Minibinder mutations against a Hydrotalea DUF5606 domain-containing protein

Target, the DUF5606 domain-containing protein from Hydrotalea sp. (possibly one domain of it): MEYRKLIAISGMSGLFELAGSKTDGAIVRSLDDNITKFVSSRVHHFSHIESIEIFTVRENVNLVEVFKAMDKSSEVIPSEKDPKAILNYFKKVYPEMDFDRVYASDMKKMVRWYGIIKQNDIAIELPELSDSEEVATEG

Starting binder, 73 residues: SRLERRARRVERELLEQRRRLREGERYTIEEAEMFLEQSRFVRRYRGRSRLMNRVAELFREVNSLLLHADRYQ

Predicted starting complex, target first:
Amino acid sequence: MEYRKLIAISGMSGLFELAGSKTDGAIVRSLDDNITKFVSSRVHHFSHIESIEIFTVRENVNLVEVFKAMDKSSEVIPSEKDPKAILNYFKKVYPEMDFDRVYASDMKKMVRWYGIIKQNDIAIELPELSDSEEVATEG
Amino acid sequence: SRLERRARRVERELLEQRRRLREGERYTIEEAEMFLEQSRFVRRYRGRSRLMNRVAELFREVNSLLLHADRYQ
């Protein structure tokens, strides 16, 4: 299962794999219980994990960079239920993060999502950009 | 240029996405896929021009609205 297929869904805990799209929703597989189901887009926000950026004191970074930093760190992963431990963790692991703009709820999500990603042996990587990265020679 | 025309289109799209999200509209899977393509565009061209920096800032704003919309996490 590839990182680029990871989906977050509002109102539903955890992460999902997009298995198909339909006019009025999506067919997704829960990474927690491996159950495939239809989810209506009329009541839920869908987000690709690949598209998420995290505020830093400089440029935003893709969320994948935060997960890579977590992979490289020897710091103990905190409980998602302990906001002070989570903040202290990210201050050590990703100190460039803009803690004034990244909320405690965002960091809690990152800890939860990271746990699911590791439990499912998902490689933390972005896909290569398309072959359409032609030099933009303006005529 | 092609890049400039694409950047202006993406800017207009992100402005509308921001407006709709501020009004409480939900993101369909089709809109999530559009945002994914916008994220790849921003990742590739961020910093190339003032226009692309504006696009990246709009992308950051829409990203924040989406990230914070989920009340169950």
């Amino acid at each position: 299962m590839e990182y680029r297929k990871l989906i977050a869904i509002s109102g539903m805990s955890g992460l999902f794999e997009l298995a198909g799209s339909k006019t009025d929703g999506a067919i997704v597989r829960s990474l927690d219980d491996n159950i495939t189901k239809f989810v209506s887009s009329r009541v839920h926000h869908f987000s690709h994990i690949e598209s998420i950026e995290i505020f830093t004191v400089r440029e935003n970074v893709n969320l994948v960079e935060v997960f890579k930093a977590m992979d490289k760190s020897s710091e103990v992963i905190p409980s998602e239920k302990d906001p002070k431990a989570i903040l202290n963790y990210f201050k050590k692991v990703y100190p460039e993060m803009d803690f004034d703009r990244v909320y405690a709820s965002d960091m809690k999500k990152m800890v939860r999502w990271y746990g699911i990603i590791k439990q499912n042996d998902i490689a933390i990587e972005l896909p290569e950009l398309s072959d359409s990265e032609e030099v933009a020679t303006e005529g | 240029s092609r890049l400039e025309r694409r950047a202006r289109r993406v800017e207009r799209e992100l402005l509308e996405q921001r407006r709709r999200l501020r009004e409480g509209e939900r993101y369909t899977i089709e809109e999530a896929e559009m945002f994914l393509e916008q994220s790849r565009f921003v990742r590739r061209y961020r910093g190339r021009s003032r226009l692309m920096n504006r696009v990246a800032e709009l992308f950051r704003e829409v990203n924040s609205l989406l990230l914070h919309a989920d009340r169950y996490q």

The site centers on the target's stretch from His45 to Phe55. A binder loop runs along target His45 and Phe46, helix 2 crosses target His48, Glu50 and Ser51, and helix 3 covers target Glu53 and Phe55 before reaching toward target Asp106. All structures and binding effects here, however plausible, are computed rather than measured.

Each variant is made from and compared with the baseline, the best design so far. Mutations are always in the binder, and target residues are labeled as such.

Asn63→Arg replaces a helix 3 residue that lies against target Glu53 and hydrogen bonds to its backbone. Predicted binding is weaker. The arginine touches target Ile52 instead, probably because it is too long to place its polar end at that backbone.

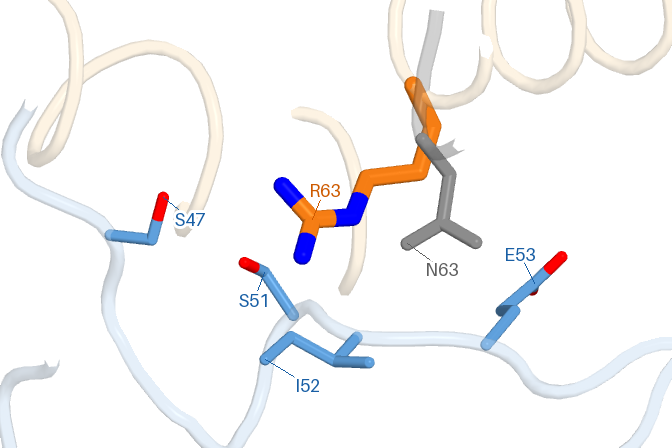
Asn63→Arg, with the old side chain in gray, the new one in orange, and target Ser47, Ser51, Ile52 and Glu53 in blue. These views use one predicted model apiece and draw its polar contacts as dashes; only those that persist from model to model count as bonds in the text.

Arg40→Tyr comes with Gln73→Trp. Arg40, in helix 2, forms a salt bridge with target Glu50 and touches target Leu129, while the terminal Gln73 has no lasting partner. The result is a predicted loss. The tyrosine keeps both neighbors, with a hydrogen bond replacing the salt bridge, and the tryptophan only grazes the target around Met12 and Trp113. Either bulky ring could be responsible.

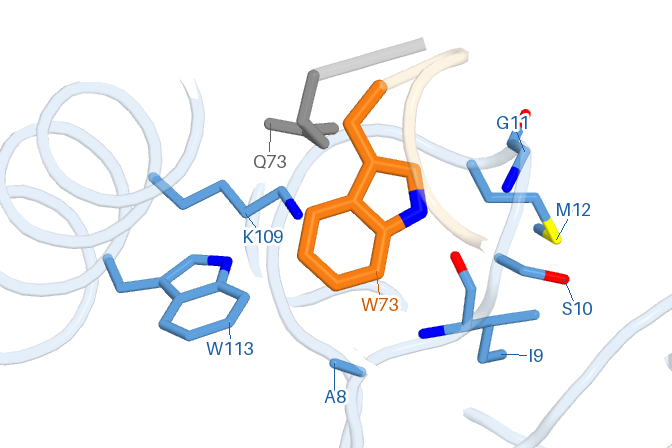
Gln73→Trp near target Ile9, Met12, Lys109 and Trp113.

Leu3→Val and Phe59→Leu alter a helix 1 residue that brushes the target's tail and a helix 3 ring that rests on target Glu53. This variant is a poorer predicted binder. Val3 makes no stable contact, and Leu59 hardly reaches the glutamate. Reduced cover over target Glu53 is a plausible cause, though the mutations are not tested separately.

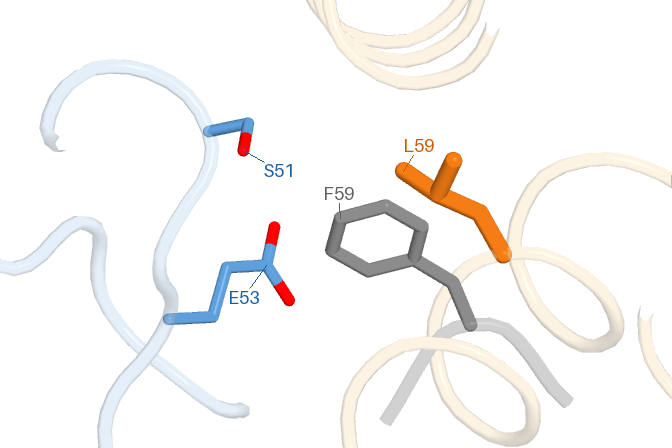
Phe59→Leu beside target Ser51 and Glu53.

Leu36→Tyr changes the middle of helix 2, where leucine sits among target His48, Glu50 and Ser51. Predicted binding is much weaker. The tyrosine hydrogen bonds to target Glu50, but Arg40 loses its salt bridge there, and Thr28 and Ile29 part from target Ser41 and Leu18. The spread of these changes suggests that the ring is too large and unseats the helix.

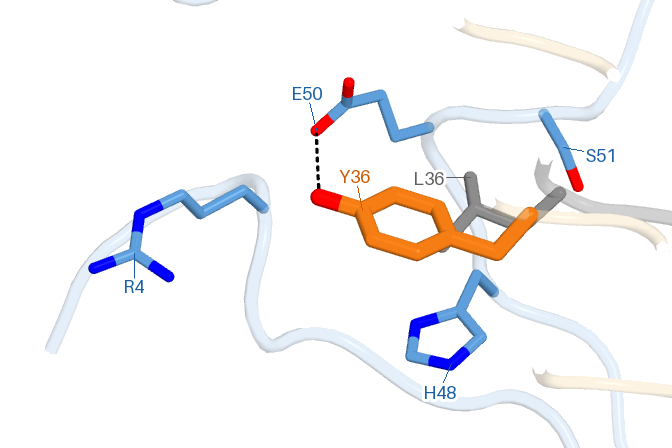
Leu36→Tyr among target Arg4, His48, Glu50 and Ser51.

Thr28→Tyr is paired with Asn63→Lys. The loop threonine touches target Ser41, and the asparagine holds the backbone of target Glu53. The predicted effect is negative. Tyr28 moves to target Thr23, Lys63 bonds to target Ser47 and Ser51, and Arg26 lets go of target Val43 and His45. Both the rearranged loop and the lost backbone bond may contribute.

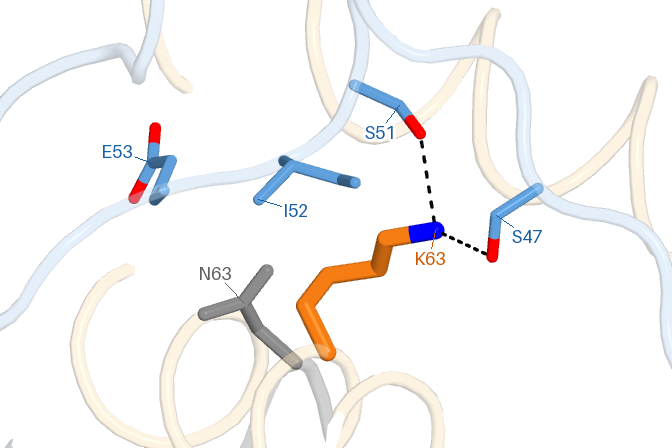
Asn63→Lys with target Ser47, Ser51, Ile52 and Glu53.

Ser64→Ala removes the hydroxyl from a helix 3 residue lying against target Phe55. Predicted binding is about the same, and the baseline stays. Alanine still meets the ring, so the hydroxyl seems unnecessary. Leu67 and His68 lose contacts with target Asp106 and Lys109 at no evident net cost.

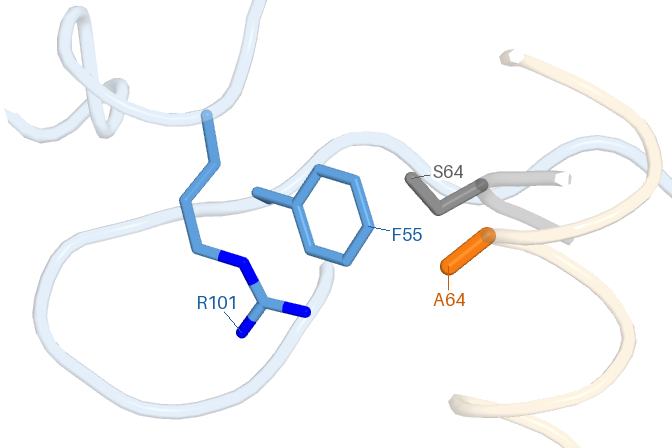
Ser64→Ala near target Phe55 and Arg101.

Leu21→Pro and Arg44→Leu replace a helix 1 residue that skims target His45 and a helix 2 residue that touches target Leu129 and Glu133. The predicted effect is neutral, and neither is kept. Pro21 has no persistent contact, while Leu44 lies against target Leu129 and Asp131. The target's acidic tail apparently does not require a positive charge at binder position 44.

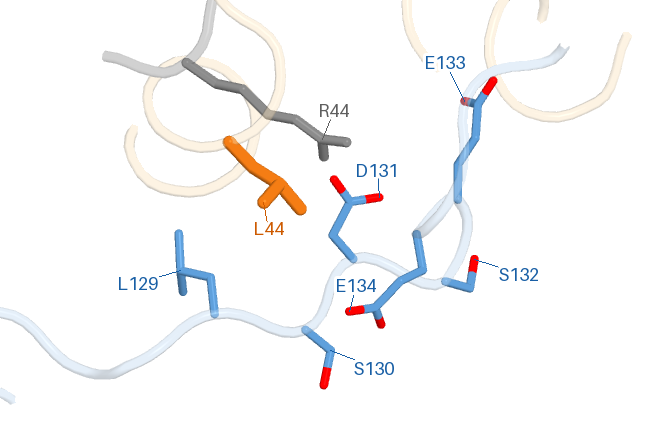
Arg44→Leu alongside target Leu129 through Glu134.

His68→Lys alters the end of helix 3, where histidine leans on target Tyr103 and hydrogen bonds to target Asp106. There is no clear predicted gain or loss, so the baseline holds. The lysine finds no steady partner, and neighboring Leu67 and Asp70 also lose contacts, which suggests that this edge of the interface contributes little.

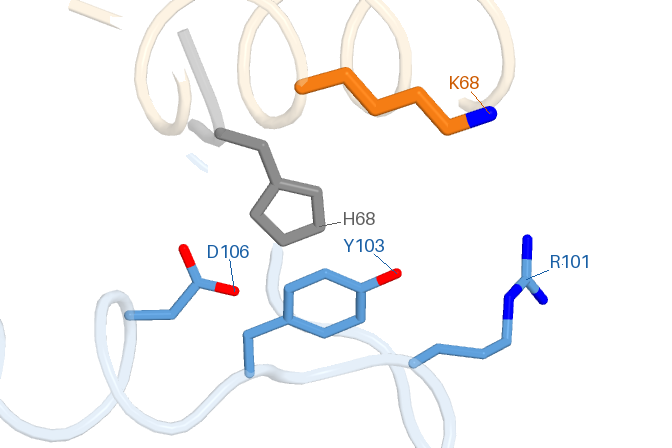
His68→Lys with target Arg101, Tyr103 and Asp106.

Ile29→Leu and Arg43→Lys sit toward opposite ends of helix 2. Ile29 nestles among target Leu18, Ser21, Ala26 and Phe46, while Arg43 forms a salt bridge with target Glu50 and touches target Leu126. Together they give a predicted loss. Leu29 retains only target Ser21 and Phe46, and Lys43 makes no salt bridge. Although both swaps are conservative, isoleucine's branching or arginine's longer reach may matter.

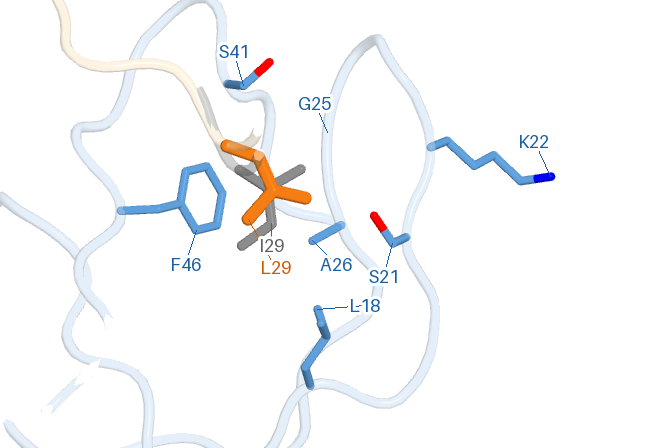
Ile29→Leu among target Leu18, Ser21, Ala26 and Phe46.

Glu33→Met accompanies Leu67→Phe. Glu33, in helix 2, rests on target His48, and Leu67, in helix 3, touches target Asp106 and bonds through its backbone to target Lys109. Predicted binding is essentially unchanged, and the pair is not kept. Met33 preserves the histidine contact, while Phe67 adds target Ile52, Ile54 and Trp113. The contacts do not explain why this extra hydrophobic packing brings no benefit.

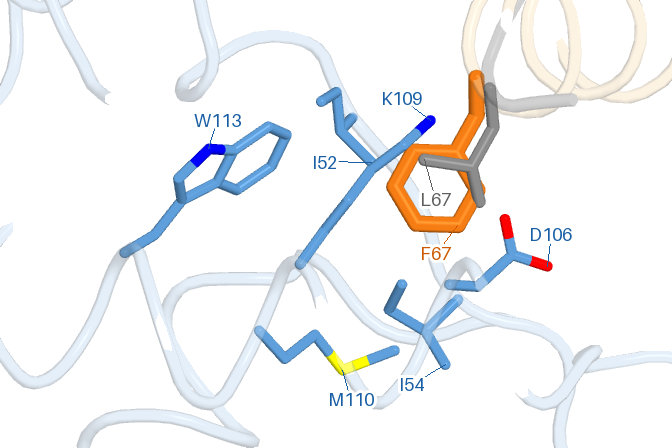
Leu67→Phe near target Ile52, Ile54, Asp106 and Trp113.

Leu36→Lys and His68→Arg change the leucine over target His48, Glu50 and Ser51 and the histidine beside target Tyr103 and Asp106. The variant is a poorer predicted binder. Arg68 gains a salt bridge with target Asp106 and a bond to the backbone of target Arg101, whereas Lys36 touches target Glu50 without forming a salt bridge. An uncompensated charge in the packed center is the likelier cause, though it is not isolated.

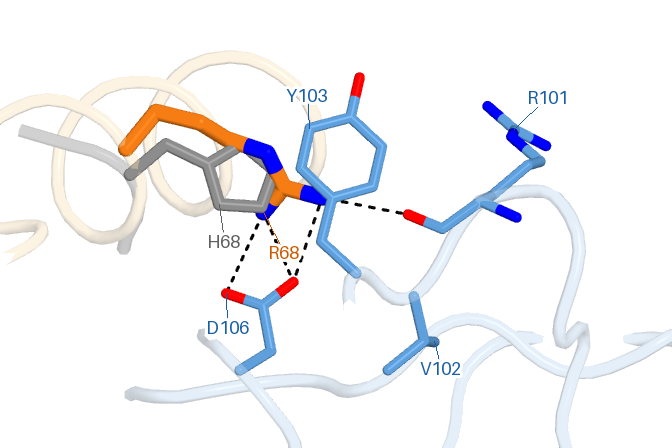
His68→Arg beside target Arg101, Tyr103 and Asp106.

Leu67→Ala trims the residue that meets target Asp106 and makes a backbone bond to target Lys109. Predicted binding holds level, leaving the starting design as the baseline. Alanine has no lasting contact with the target, so the leucine's interactions appear dispensable.

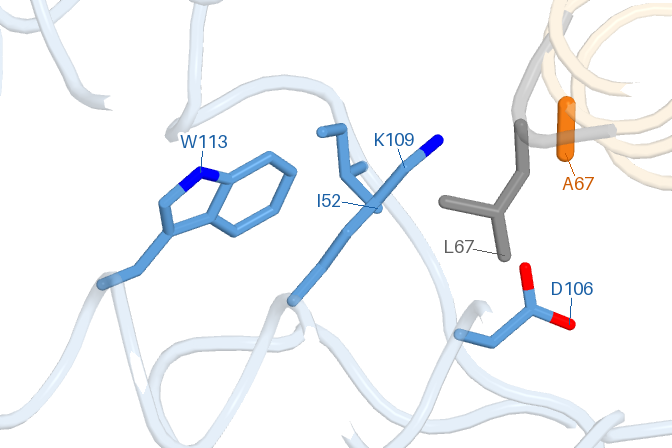
Leu67→Ala with target Ile52, Asp106, Lys109 and Trp113.

Arg60→Tyr replaces a helix 3 residue lying on target Phe55 and Asn60. Predicted binding is stronger, and this variant becomes the baseline. The tyrosine sits against target Glu53 and Asn60, while Arg44 shifts from target Leu129 to the backbone of target Ser130. Arg60 makes no salt bridge in the starting design, so a flat, less flexible ring may cover this surface better without sacrificing a charge pair.

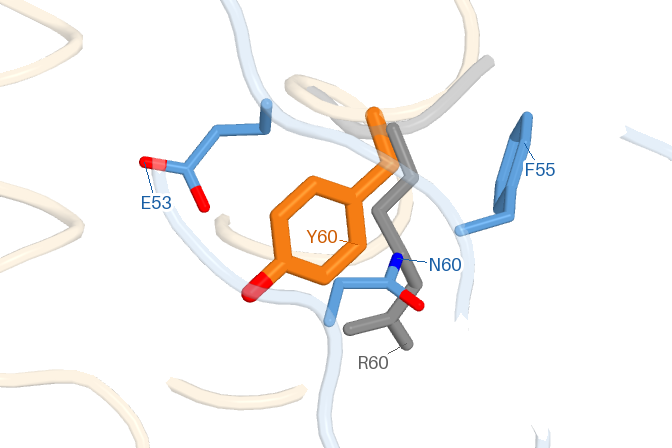
Arg60→Tyr beside target Glu53, Phe55 and Asn60.

Arg43→Phe and Asn63→Ser change the arginine paired with target Glu50 and the asparagine that, in this baseline, touches target Ile52 and Glu53. The predicted loss is large. Phe43 makes no stable contact, and Ser63 keeps the bond to the backbone of target Glu53 but loses the packing around it. Weakening anchors on both helices at once may explain the size of the effect.

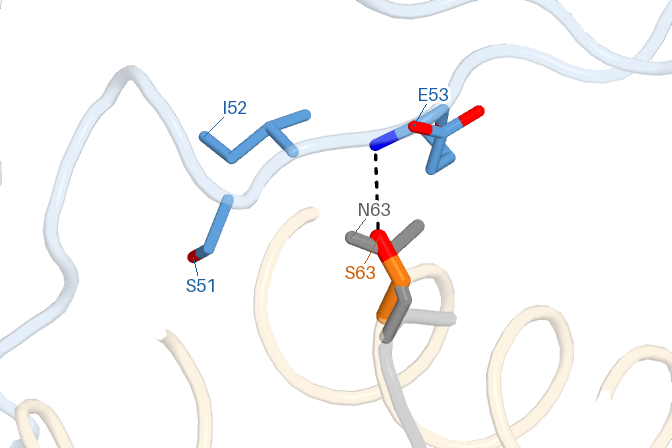
Asn63→Ser with target Ser51, Ile52 and Glu53.

Asn63→Gln lengthens by one carbon the amide that touches target Ile52 and bonds to the backbone of target Glu53. The predicted effect is negative. Glutamine keeps both interactions, but neither it nor Phe59 now lies against the glutamate. The hydrogen bond alone therefore seems insufficient, and asparagine's length probably lets bonding and close packing coexist.

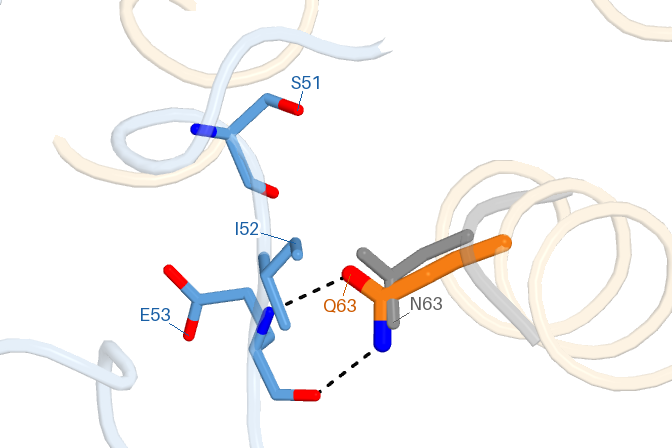
Asn63→Gln next to target Ser51, Ile52 and Glu53.

Tyr27→Ser is combined with Ser64→Gln. Tyr27, in the loop, touches target His45 and uses its backbone to bond with target His45 and Phe46, while Ser64 meets target Phe55. The variant is a better predicted binder, and both mutations join Tyr60 in the baseline. Ser27 keeps the loop's contacts, which evidently need no ring, and Gln64 stays on target Phe55. Glutamine may cover that ring more fully, but the contacts do not reveal which mutation helps.

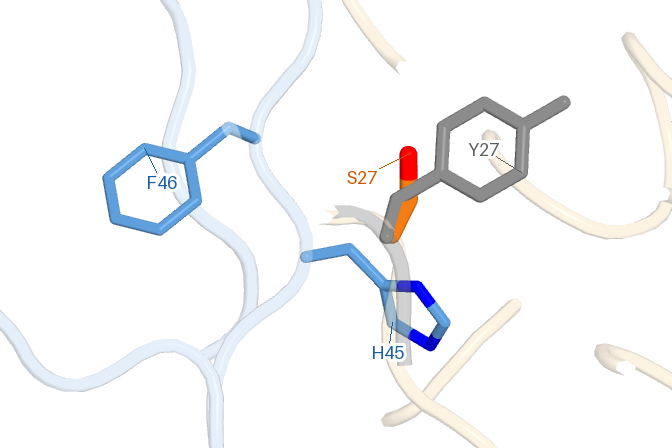
Tyr27→Ser beside target His45 and Phe46.

Ile29→Leu and Ser39→Val both fall in helix 2, where the isoleucine contacts target Leu18, Ala26 and Phe46 and the serine contacts target Ser51. Predicted binding is weaker. Leu29 loses target Ala26 and Phe46, Val39 adds target Glu53, and Arg43 leaves target Leu126 and Leu129. Both Leu29 variants give up part of the same hydrophobic patch, suggesting a preference for isoleucine's shape, although each carries a second mutation.

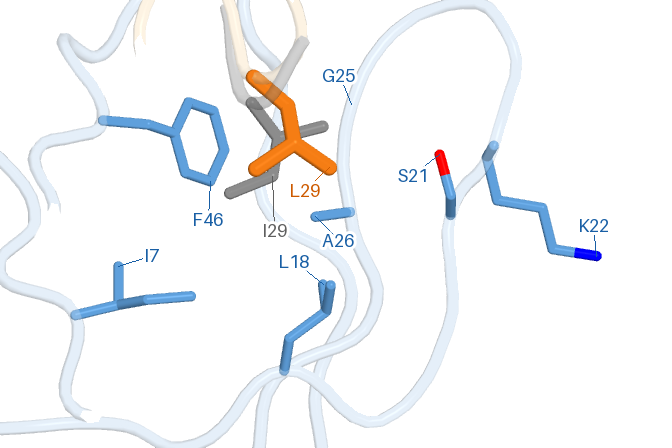
Ile29→Leu with target Ile7, Leu18, Ser21, Ala26 and Phe46.

Arg9→Gln and Arg40→Gln neutralize a helix 1 residue that brushes target Glu138 and a helix 2 residue that pairs with target Glu50 and touches target Leu129. Predicted binding is about equal, and the baseline is retained. Gln9 has no regular partner, while Gln40 hydrogen bonds to target Glu50. The Arg40 salt bridge thus looks replaceable, and its absence alone is unlikely to explain the earlier Tyr40 or Tyr36 results.

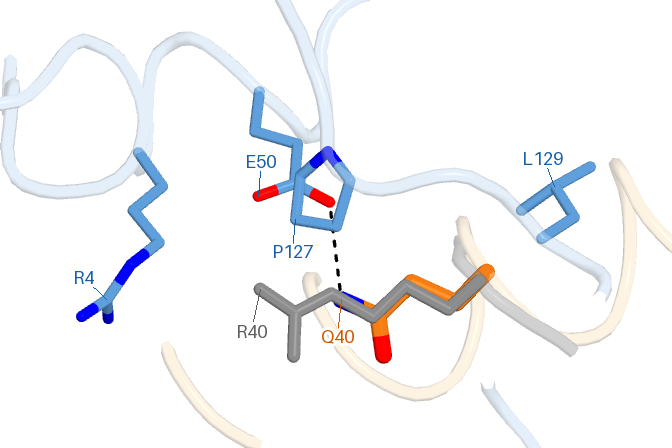
Arg40→Gln near target Arg4, Glu50, Pro127 and Leu129.

Ser27→Asn and Tyr72→Phe change the loop residue whose backbone bonds to target His45 and Phe46 and a tail residue with no consistent contact. The predicted effect is neutral, so neither is adopted. Asn27 still touches target His45 and bonds to the backbone of target Phe46, now through its side chain. This position seems to accept several ways of meeting the strand.

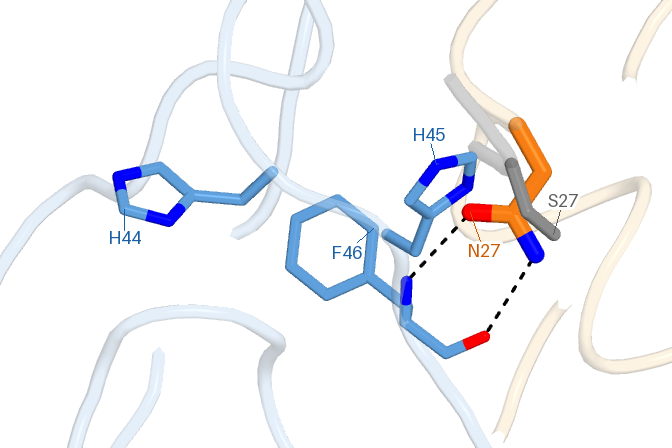
Ser27→Asn alongside target His44, His45 and Phe46.

The best design overall carries Tyr27→Ser, Arg60→Tyr and Ser64→Gln. It is a far better predicted binder than the starting design, and its interface is modelled with confidence.

Final sequence: SRLERRARRVERELLEQRRRLREGERSTIEEAEMFLEQSRFVRRYRGRSRLMNRVAELFYEVNQLLLHADRYQ

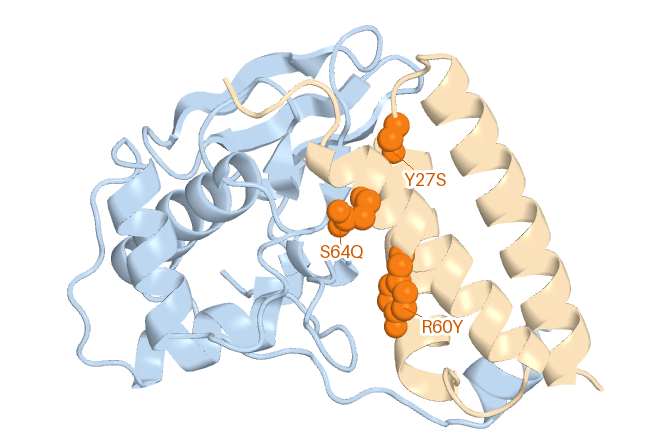
The final complex, with the target in pale blue, the binder in pale orange, and the mutated side chains Ser27, Tyr60 and Gln64 as orange spheres.

The predictions favor a binder that fits closely around target Glu53 and Phe55. On helix 3, that means tyrosine at position 60, the only mutation with a predicted gain on its own, and asparagine at 63 to bond with the target backbone at short range. Phenylalanine at 59 and glutamine at 64 are also favored, on evidence from paired mutations. On helix 2, the predictions favor a medium-sized aliphatic residue at 36 and, again from paired mutations, isoleucine at 29 for the patch around target Phe46 and arginine at 43 for target Glu50. The loop at position 27 hydrogen bonds to the target strand, and a small polar residue suffices there.

The predictions disfavor longer side chains at binder position 63, a bulky ring or probably a charge at 36, and probably any replacement of Arg43. Positions 33, 44, 67 and 68 tolerate the changes seen in neutral variants, and position 40 accepts glutamine. Extra contacts toward target Asp106 and Trp113 bring no predicted gain in the variants tried, so the fit along the target from Phe46 to Phe55 takes priority.